The target is the bacterial ferritin-like metal-binding protein YciE.

Target sequence: MKLNNLNDLFVHELKDIYNAEKQITKALPKMMKEASSSQLKKAFEMHLSETEKQIERLEQVFDILGMKASGEKCKAMEGIIKEAQDMMSENADSDVMDAALIASAQRVEHYEIAGYGTLCTYAKQLGHKEILNLLHTTLEEEKATDLKLTDLAESKINVKAEHKGAK

Starting binder sequence: QPFDFETEGAKLRARYRRVVAKADPEQEAAARALREAELDFYVADGEGREELYQAVLRAYERFRERHGPNADVDRAFADVERRYRQ

Structure prediction before any mutation:
């Protein structure tokens, strides 16, 4: 596919993030099952709910553009999720696994923050005001999720994981 | 029984998606707060059960007071009550 202008690039990146969101909805239930902390399970459940709404917002974006919603396989997200799956297959203490799951989840979040941030700058430049509002809503949600995961790691989970090995 | 996120979580998500689809921002925020309280109750798996149930009840009553009855919200609360009585 030939990318001749900013709009072509914008559509290309929309398809990438759309596929990435689909991959995340399949990964989060497995991460929830693997998590032992009740607060981490809740964080993943809320994130899954938000991701489903974010997919709906992307479908609205495609509709505004007069396009059928479709994705192109996001290799970056596939890699991030594969690393999380490899980690979940390790024989690890449950508190250590919780710390590892947060690390994996934050990689997902930062990919999305970069993706939606980029899409917002393109939408703004292209004059897509309604689309920009939809994408910005998602960007703010991803930033909030990242902060919650950091707080959970620092206040509880990493502390528990450190003490498991020290005894 | 632990809360099954793949089946029971999906059901709860679907209920609240329907609530939010027709909601203004204030009602949407209230629905999210109520759903979060319900998840806290389910995830605790019995620990702090009375306090968490009361938090759900308070959020449910606030939602109904401000936004009126809603079939999906009422059904979700009925499920919490059934689990609490077990």
């Amino acid at each position: 596919m030939k990318l001749n202008n900013l709009n072509d690039l914008f559509v290309h990146e929309l398809k990438d993030i759309y596929n990435a969101e689909k991959q995340i909805t399949k990964a989060l239930p497995k991460m929830m099952k693997e998590a032992s902390s009740s607060q981490l399970k809740k964080a993943f459940e809320m994130h899954l709910s938000e991701t489903e709404k974010q997919i709906e917002r992307l479908e609205q974006v495609f509709d505004i553009l007069g396009m059928k919603a479709s994705g192109e396989k996001c290799k970056a997200m596939e890699g991030i999720i594969k690393e999380a799956q490899d980690m979940m297959s390790e024989n690890a203490d449950s508190d250590v696994m919780d710390a590892a799951l947060i690390a994996s989840a934050q990689r997902v979040e930062h990919y999305e923050i970069a993706g939606y941030g980029t899409l917002c700058t393109y939408a703004k430049q292209l004059g897509h005001k309604e689309i920009l509002n939809l994408l910005h809503t998602t960007l703010e949600e991803e930033k909030a999720t990242d902060l919650k995961l950091t707080d959970l790691a620092e206040s509880k989970i990493n502390v528990k994981a450190e003490h498991k090995g020290a005894k | 029984q632990p809360f099954d996120f793949e089946t029971e979580g999906a059901k709860l998500r679907a209920r609240y998606r329907r609530v939010v689809a027709k909601a203004d921002p204030e009602q949407e925020a209230a629905a999210r707060a109520l759903r979060e309280a319900e998840l806290d109750f389910y995830v605790a798996d019995g620990e702090g059960r009375e306090e968490l149930y009361q938090a759900v009840l308070r959020a449910y009553e606030r939602f109904r007071e401000r936004h009126g009855p809603n079939a999906d919200v009422d059904r979700a609360f009925a499920d919490v009550e059934r689990r609490y009585r077990q």

All structures and binding outcomes here are computed predictions, not measurements.

Is the binder predicted to hold the target more tightly with glycine 9 mutated to histidine?

Result: No, predicted binding is weaker. Gly9, in the binder's first helix, only grazes target Glu45, and the mutant cannot be placed reliably. There may be too little room for a ring here.

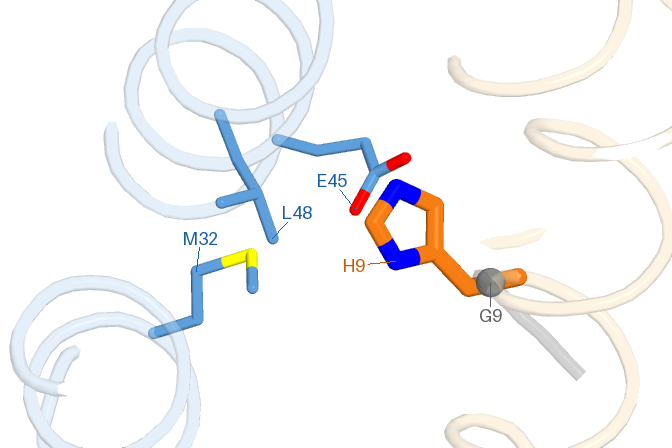
Glycine 9 to histidine, overlaid on the parent's pose near target Met32, Glu45 and Leu48, with the old residue gray, the new orange and the target blue. The close-ups each come from a single predicted structure, whose polar contacts are dashed; a bond that most other predictions lack is treated as absent in the text.

Do arginine 17 to methionine and arginine 35 to tyrosine tend to improve or spoil predicted binding?

Result: They tend to improve it, and this mutant becomes the parent sequence. Binder Met17 trades a salt bridge with target Glu52 for packing against Glu52 and Lys53. In the second helix, binder Arg35 paired with target Glu45 and hydrogen-bonded to Ser49; tyrosine hydrogen-bonds to Glu45 and lies against Met46 and Ser49. The backbone of binder Val20 also gains a hydrogen bond to target Lys53. Burying more surface plausibly repays the lost salt bridges, though neither mutation is isolated.

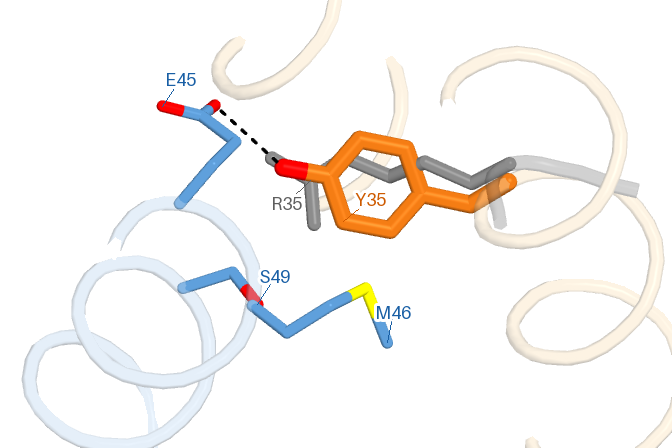
Arginine 35 to tyrosine, with target Glu45, Met46 and Ser49.

How is predicted binding affected by glycine 9 to lysine, alanine 21 to aspartate, glutamate 36 to tryptophan and aspartate 40 to glutamine?

Result: Very negatively, with no dependable pose. Binder Glu36 and Asp40 both form salt bridges with target Lys42, which neutral replacements cannot keep. Crowding at binder position 9 may add to the cost, while Ala21, in a loop, has no steady contact to lose.

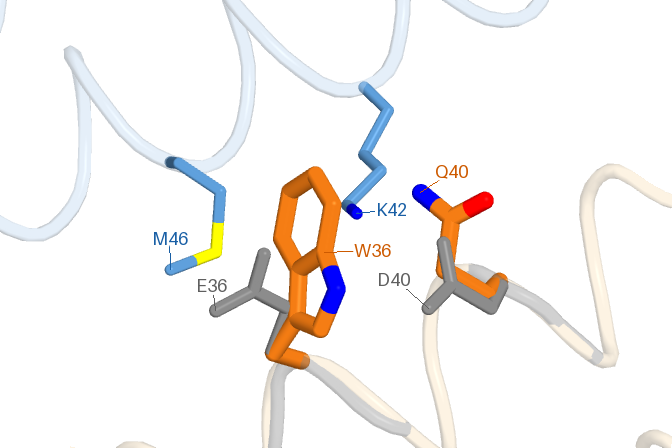
Glutamate 36 to tryptophan and aspartate 40 to glutamine, overlaid on the parent's pose by target Lys42 and Met46.

Were the binder to carry glutamate 6 to glutamine, arginine 13 to serine, tyrosine 35 to arginine and glutamate 36 to aspartate, how would it fare?

Result: Likely far worse than the parent sequence, and no clear pose emerges. The mutations remove the charges pairing binder Glu6 with target Lys33 and binder Arg13 with target Glu45 and Glu52. They also take away the binder's Tyr35 ring and shorten the acid facing target Lys42. Any of these could contribute.

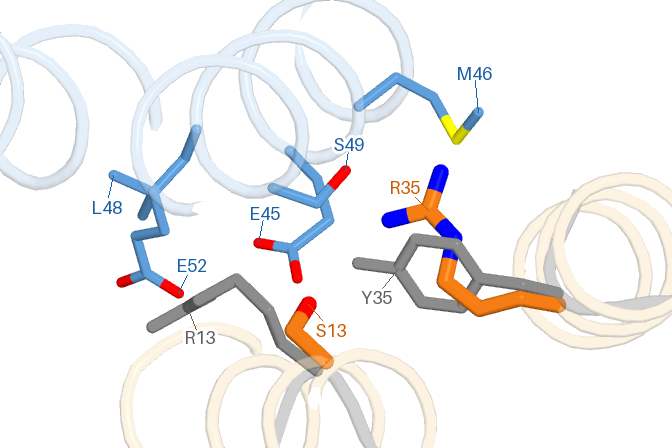
Arginine 13 to serine and tyrosine 35 to arginine, overlaid on the parent's pose by target Glu45, Met46, Leu48, Ser49 and Glu52.

Is predicted binding impaired by glutamate 28 to tyrosine with glutamate 36 to serine?

Result: Yes, it is impaired, and the pose is uncertain. Binder Glu28 lies near the like-charged target Glu141, so neutralizing it might seem helpful. But serine is too short and lacks the charge to replace binder Glu36, which packs against target Met46 and pairs with Lys42. That loss may outweigh any relief.

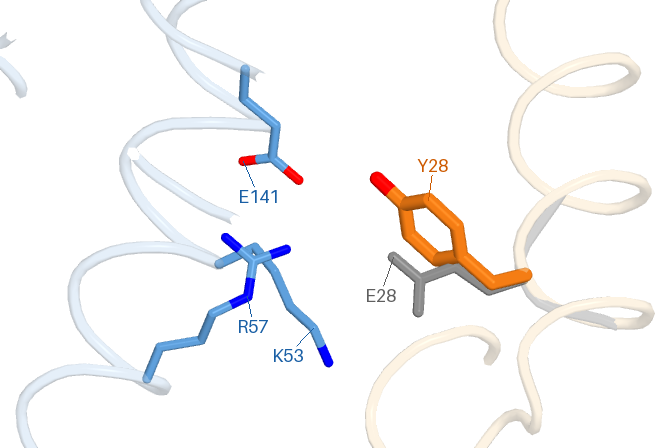
Glutamate 28 to tyrosine, overlaid on the parent's pose near target Lys53, Arg57 and Glu141.

Do glutamate 28 to leucine and valine 43 to threonine give a tighter predicted complex?

Result: No, modelled binding is much weaker, without a trustworthy pose. Threonine adds polarity where binder Val43 rests against target Ser38, and leucine removes an acid near target Lys53 and Arg57 as well as Glu141. The parent's contacts do not readily explain so large a drop.

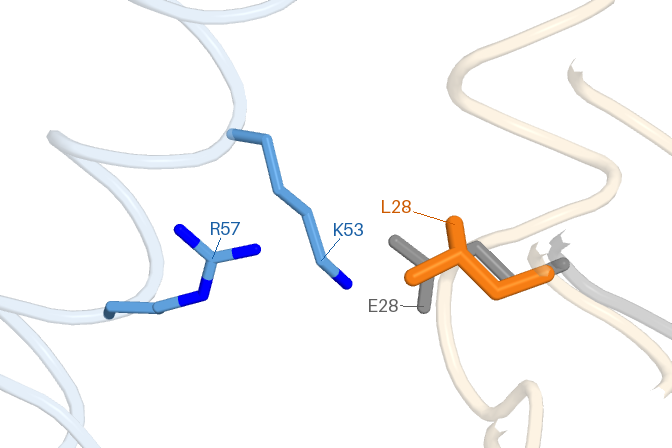
Glutamate 28 to leucine, with target Lys53 and Arg57.

Would valine 20 to glutamine with leucine 39 to methionine tend to help or harm predicted binding?

Result: They tend to harm it. Binder Gln20 only brushes target Lys53, losing the backbone hydrogen bond. Binder Met39 covers target Lys42, Glu45 and Met46 as leucine did, but binder Arg32 and Glu36 lose packing on target Met46 and Lys42 respectively, although binder Val43 gains some on Lys42. The longer, flexible side chains may fit less snugly.

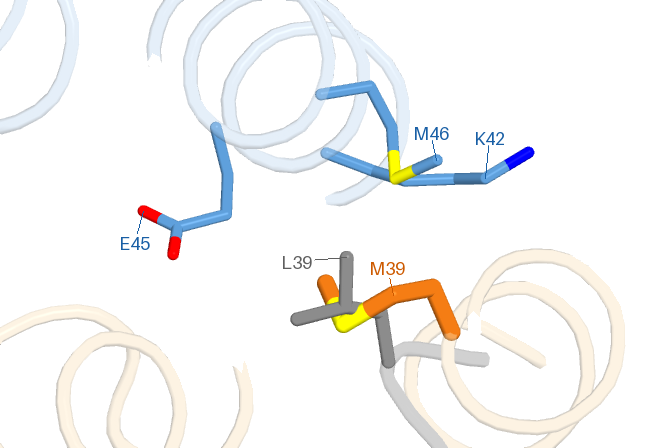
Leucine 39 to methionine, with target Lys42, Glu45 and Met46.

What do arginine 13 to leucine and valine 43 to glutamine do to predicted binding?

Result: They weaken it greatly, leaving no reliable pose. Binder Arg13 lies along target Leu48 and Ser49 while pairing with Glu45 and Glu52. Leucine offers hydrocarbon but no charge, a likely cause, though the change to binder Val43 beside target Ser38 may matter too.

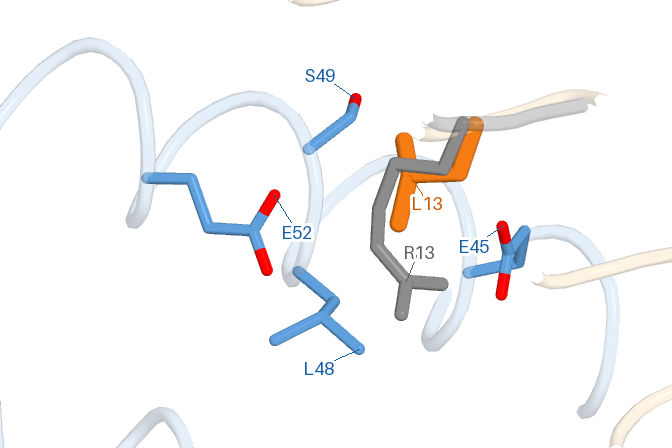
Arginine 13 to leucine, overlaid on the parent's pose by target Glu45, Leu48, Ser49 and Glu52.

How would a binder carrying glutamate 6 to alanine, glutamate 28 to aspartate, leucine 39 to phenylalanine and valine 43 to alanine compare with the parent sequence?

Result: It is expected to do far worse, and its placement is unresolved. A rigid ring may not fit where binder Leu39 nestles against target Lys42, Glu45 and Met46. The alanines also remove the partner of target Lys33 and trim the side chain facing target Ser38, so the cause cannot be singled out.

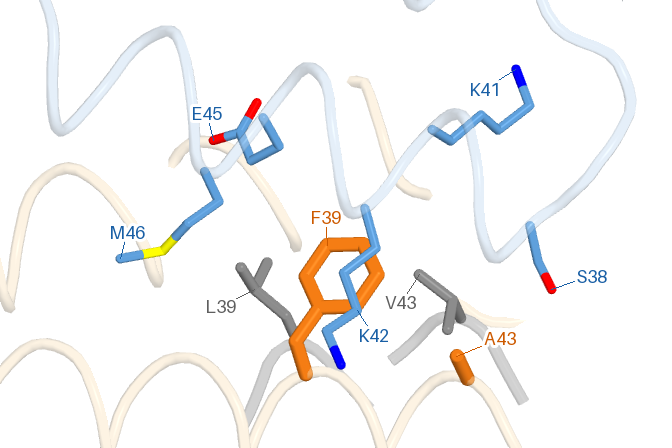
Leucine 39 to phenylalanine and valine 43 to alanine, with target Ser38, Lys41, Lys42, Glu45 and Met46.

Does predicted binding suffer from glutamate 6 to aspartate and methionine 17 to leucine?

Result: No, it is preserved, and the parent sequence stays. Binder Asp6 still pairs with target Lys33, and binder Leu17 still packs against target Glu52 and Lys53. These conservative mutations appear tolerated, even though the hydrogen bond from binder Val20 to target Lys53 disappears.

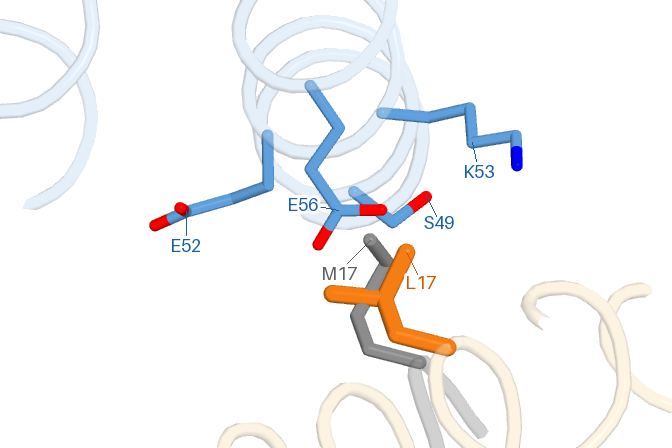
Methionine 17 to leucine, with target Ser49, Glu52, Lys53 and Glu56.

Is tighter binding predicted with phenylalanine 5 to glutamate, glutamate 6 to tryptophan, alanine 21 to glutamine and tyrosine 35 to isoleucine?

Result: No, predicted binding is far weaker, and no convincing pose is found. Binder Phe5 packs against target Met32, Lys41 and Glu45, where glutamate would put a charge beside methionine and another acid. Losing the binder's Tyr35 ring and its salt bridge to target Lys33 could compound the damage.

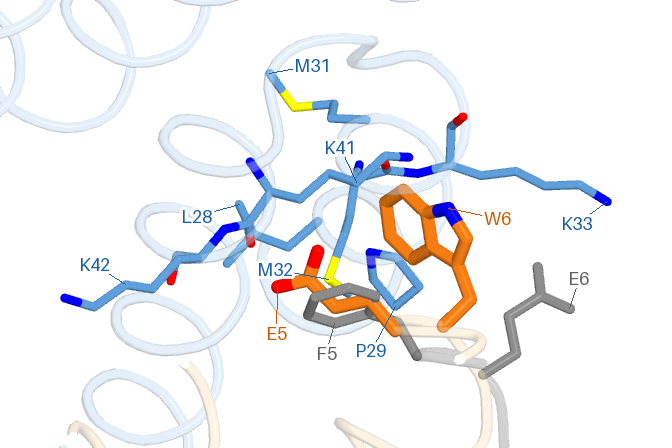
Phenylalanine 5 to glutamate and glutamate 6 to tryptophan, overlaid on the parent's pose near target Met32, Lys33, Lys41 and Lys42.

Does valine 20 to threonine tend to improve or spoil predicted binding?

Result: It improves it greatly, and this mutant becomes the parent sequence. Binder Thr20 keeps the backbone hydrogen bond to target Lys53 and adds hydrogen bonding through its side chain. Binder Tyr16 now packs against that lysine, and binder Tyr35 against target Glu45. Threonine probably suits the site because it supplies a hydroxyl within valine's compact shape; glutamine, though also polar, hardly engaged the lysine.

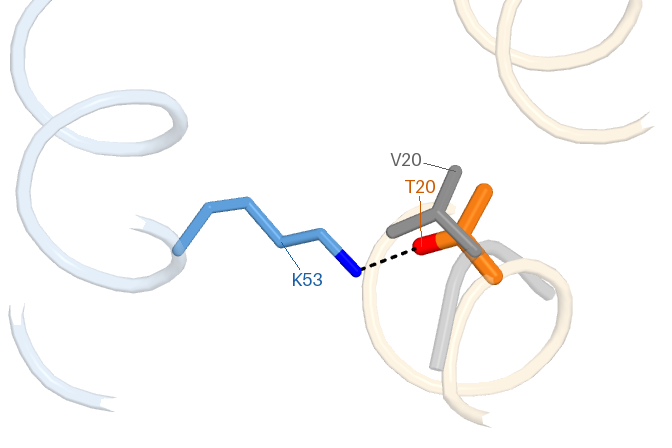
Valine 20 to threonine, with target Lys53.

How does predicted binding respond to phenylalanine 5 to leucine and tyrosine 35 to phenylalanine?

Result: Very negatively. Binder Leu5 still touches target Met32, Lys41 and Glu45 but no longer reaches Lys42. Lacking the hydroxyl, binder Phe35 loses both hydrogen bonding and packing with target Glu45. A new salt bridge from binder Glu28 to target Arg57 does not compensate. Ring size, the hydroxyl or both appear important.

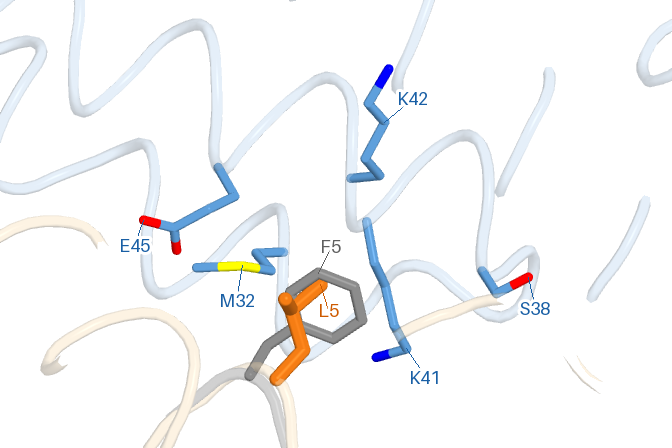
Phenylalanine 5 to leucine, with target Met32, Ser38, Lys41, Lys42 and Glu45.

Were the binder given phenylalanine 5 to asparagine, arginine 13 to glutamate, glutamate 28 to tyrosine and arginine 32 to lysine, how would it fare?

Result: Likely far worse, with no settled pose. Reversing the charge of binder Arg13 should repel its former partners, target Glu45 and Glu52, and asparagine cannot match the packing of binder Phe5. Lysine could in principle keep the salt bridge from binder Arg32 to target Glu50, but no mutation's share is isolated.

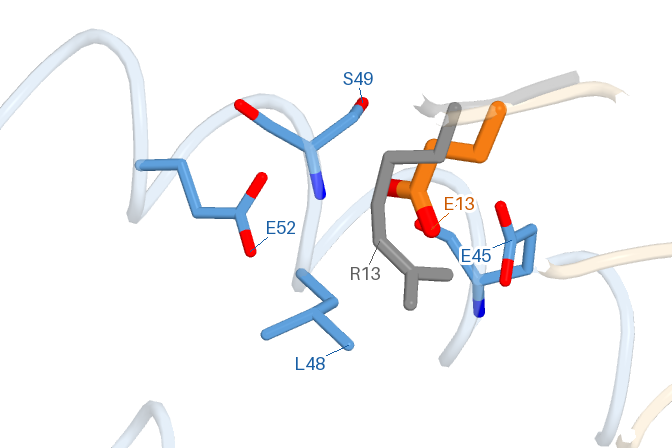
Arginine 13 to glutamate, overlaid on the parent's pose by target Glu45, Leu48, Ser49 and Glu52.

Is predicted binding impaired by methionine 17 to leucine, alanine 21 to arginine, alanine 30 to aspartate and arginine 49 to alanine?

Result: Not at all; it is enhanced, and this mutant becomes the parent sequence. Binder Leu17 packs against target Glu52 and Lys53 as methionine did, binder Arg21 only skims target Lys53, and binder positions 30 and 49 make no steady contact. Binder Glu28 gains a salt bridge to target Arg57 while nearing Glu141, and binder Val43 leaves target Ser38. These shifts do not clearly explain the gain.

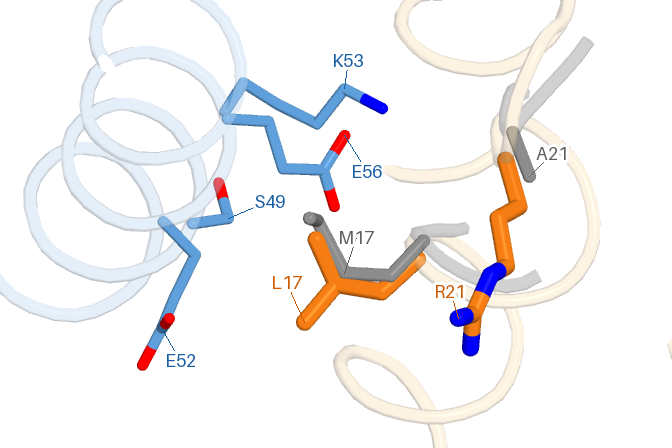
Methionine 17 to leucine and alanine 21 to arginine, with target Ser49, Glu52, Lys53 and Glu56.

Does lysine 22 to asparagine tighten predicted binding?

Result: No, it is essentially unchanged, and the parent sequence is kept. This binder loop position has no lasting target contact with either side chain.

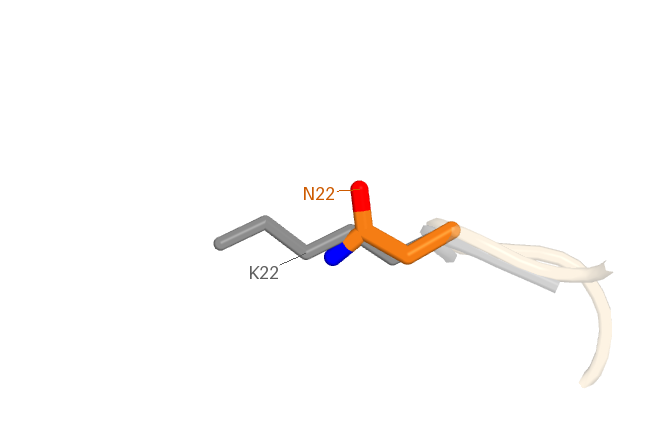
Lysine 22 to asparagine, with no target residue close enough to draw.

Would glutamine 27 to leucine tend to help or harm predicted binding?

Result: It seems to do neither, so the mutation is not kept. Neither residue at this position in the binder's second helix engages the target steadily.

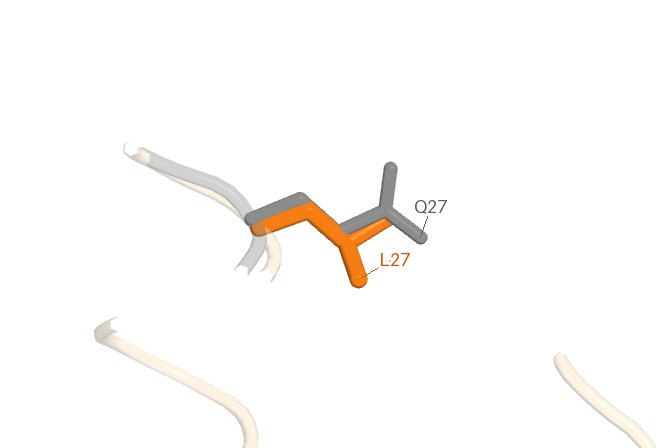
Glutamine 27 to leucine, with no target residue near enough to show.

The best design carries Leu17, Thr20, Arg21, Asp30, Tyr35 and Ala49, and is predicted to bind far better than the start, with a well-defined interface.

Final binder sequence: QPFDFETEGAKLRARYLRVTRKADPEQEADARALYEAELDFYVADGEGAEELYQAVLRAYERFRERHGPNADVDRAFADVERRYRQ

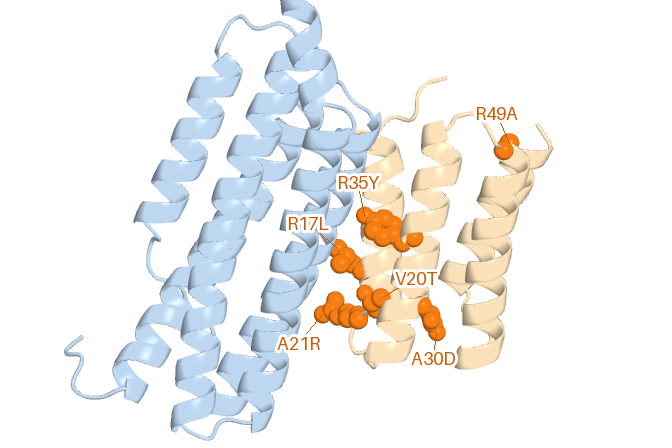
The final complex, with the target pale blue, the binder pale orange and side chains that differ from the start as orange spheres.

Against YciE, the predictions favor two binder helices that combine packing with matched polar groups. On the first, they favor aromatic Phe5 against target Met32 and Lys42, positive Arg13 against target Glu45, and leucine or methionine at 17 across target Glu52 and Lys53. The clearest single gain is compact, hydroxyl-bearing Thr20 at target Lys53, which binder Tyr16 also flanks.

On the second helix, they favor Tyr35 hydrogen-bonding to target Glu45, Leu39 against target Met46, the acids Glu36 and Asp40 at target Lys42, and Arg32 and Glu28 opposite target Glu50 and Arg57 respectively. Binder positions 22 and 27 appear tolerant.

The predictions discourage bulk at binder position 9, loss of the charges at 13 and 36, and replacement of Phe5, Tyr35 or Leu39, although all but the first of these warnings rest on combined mutations.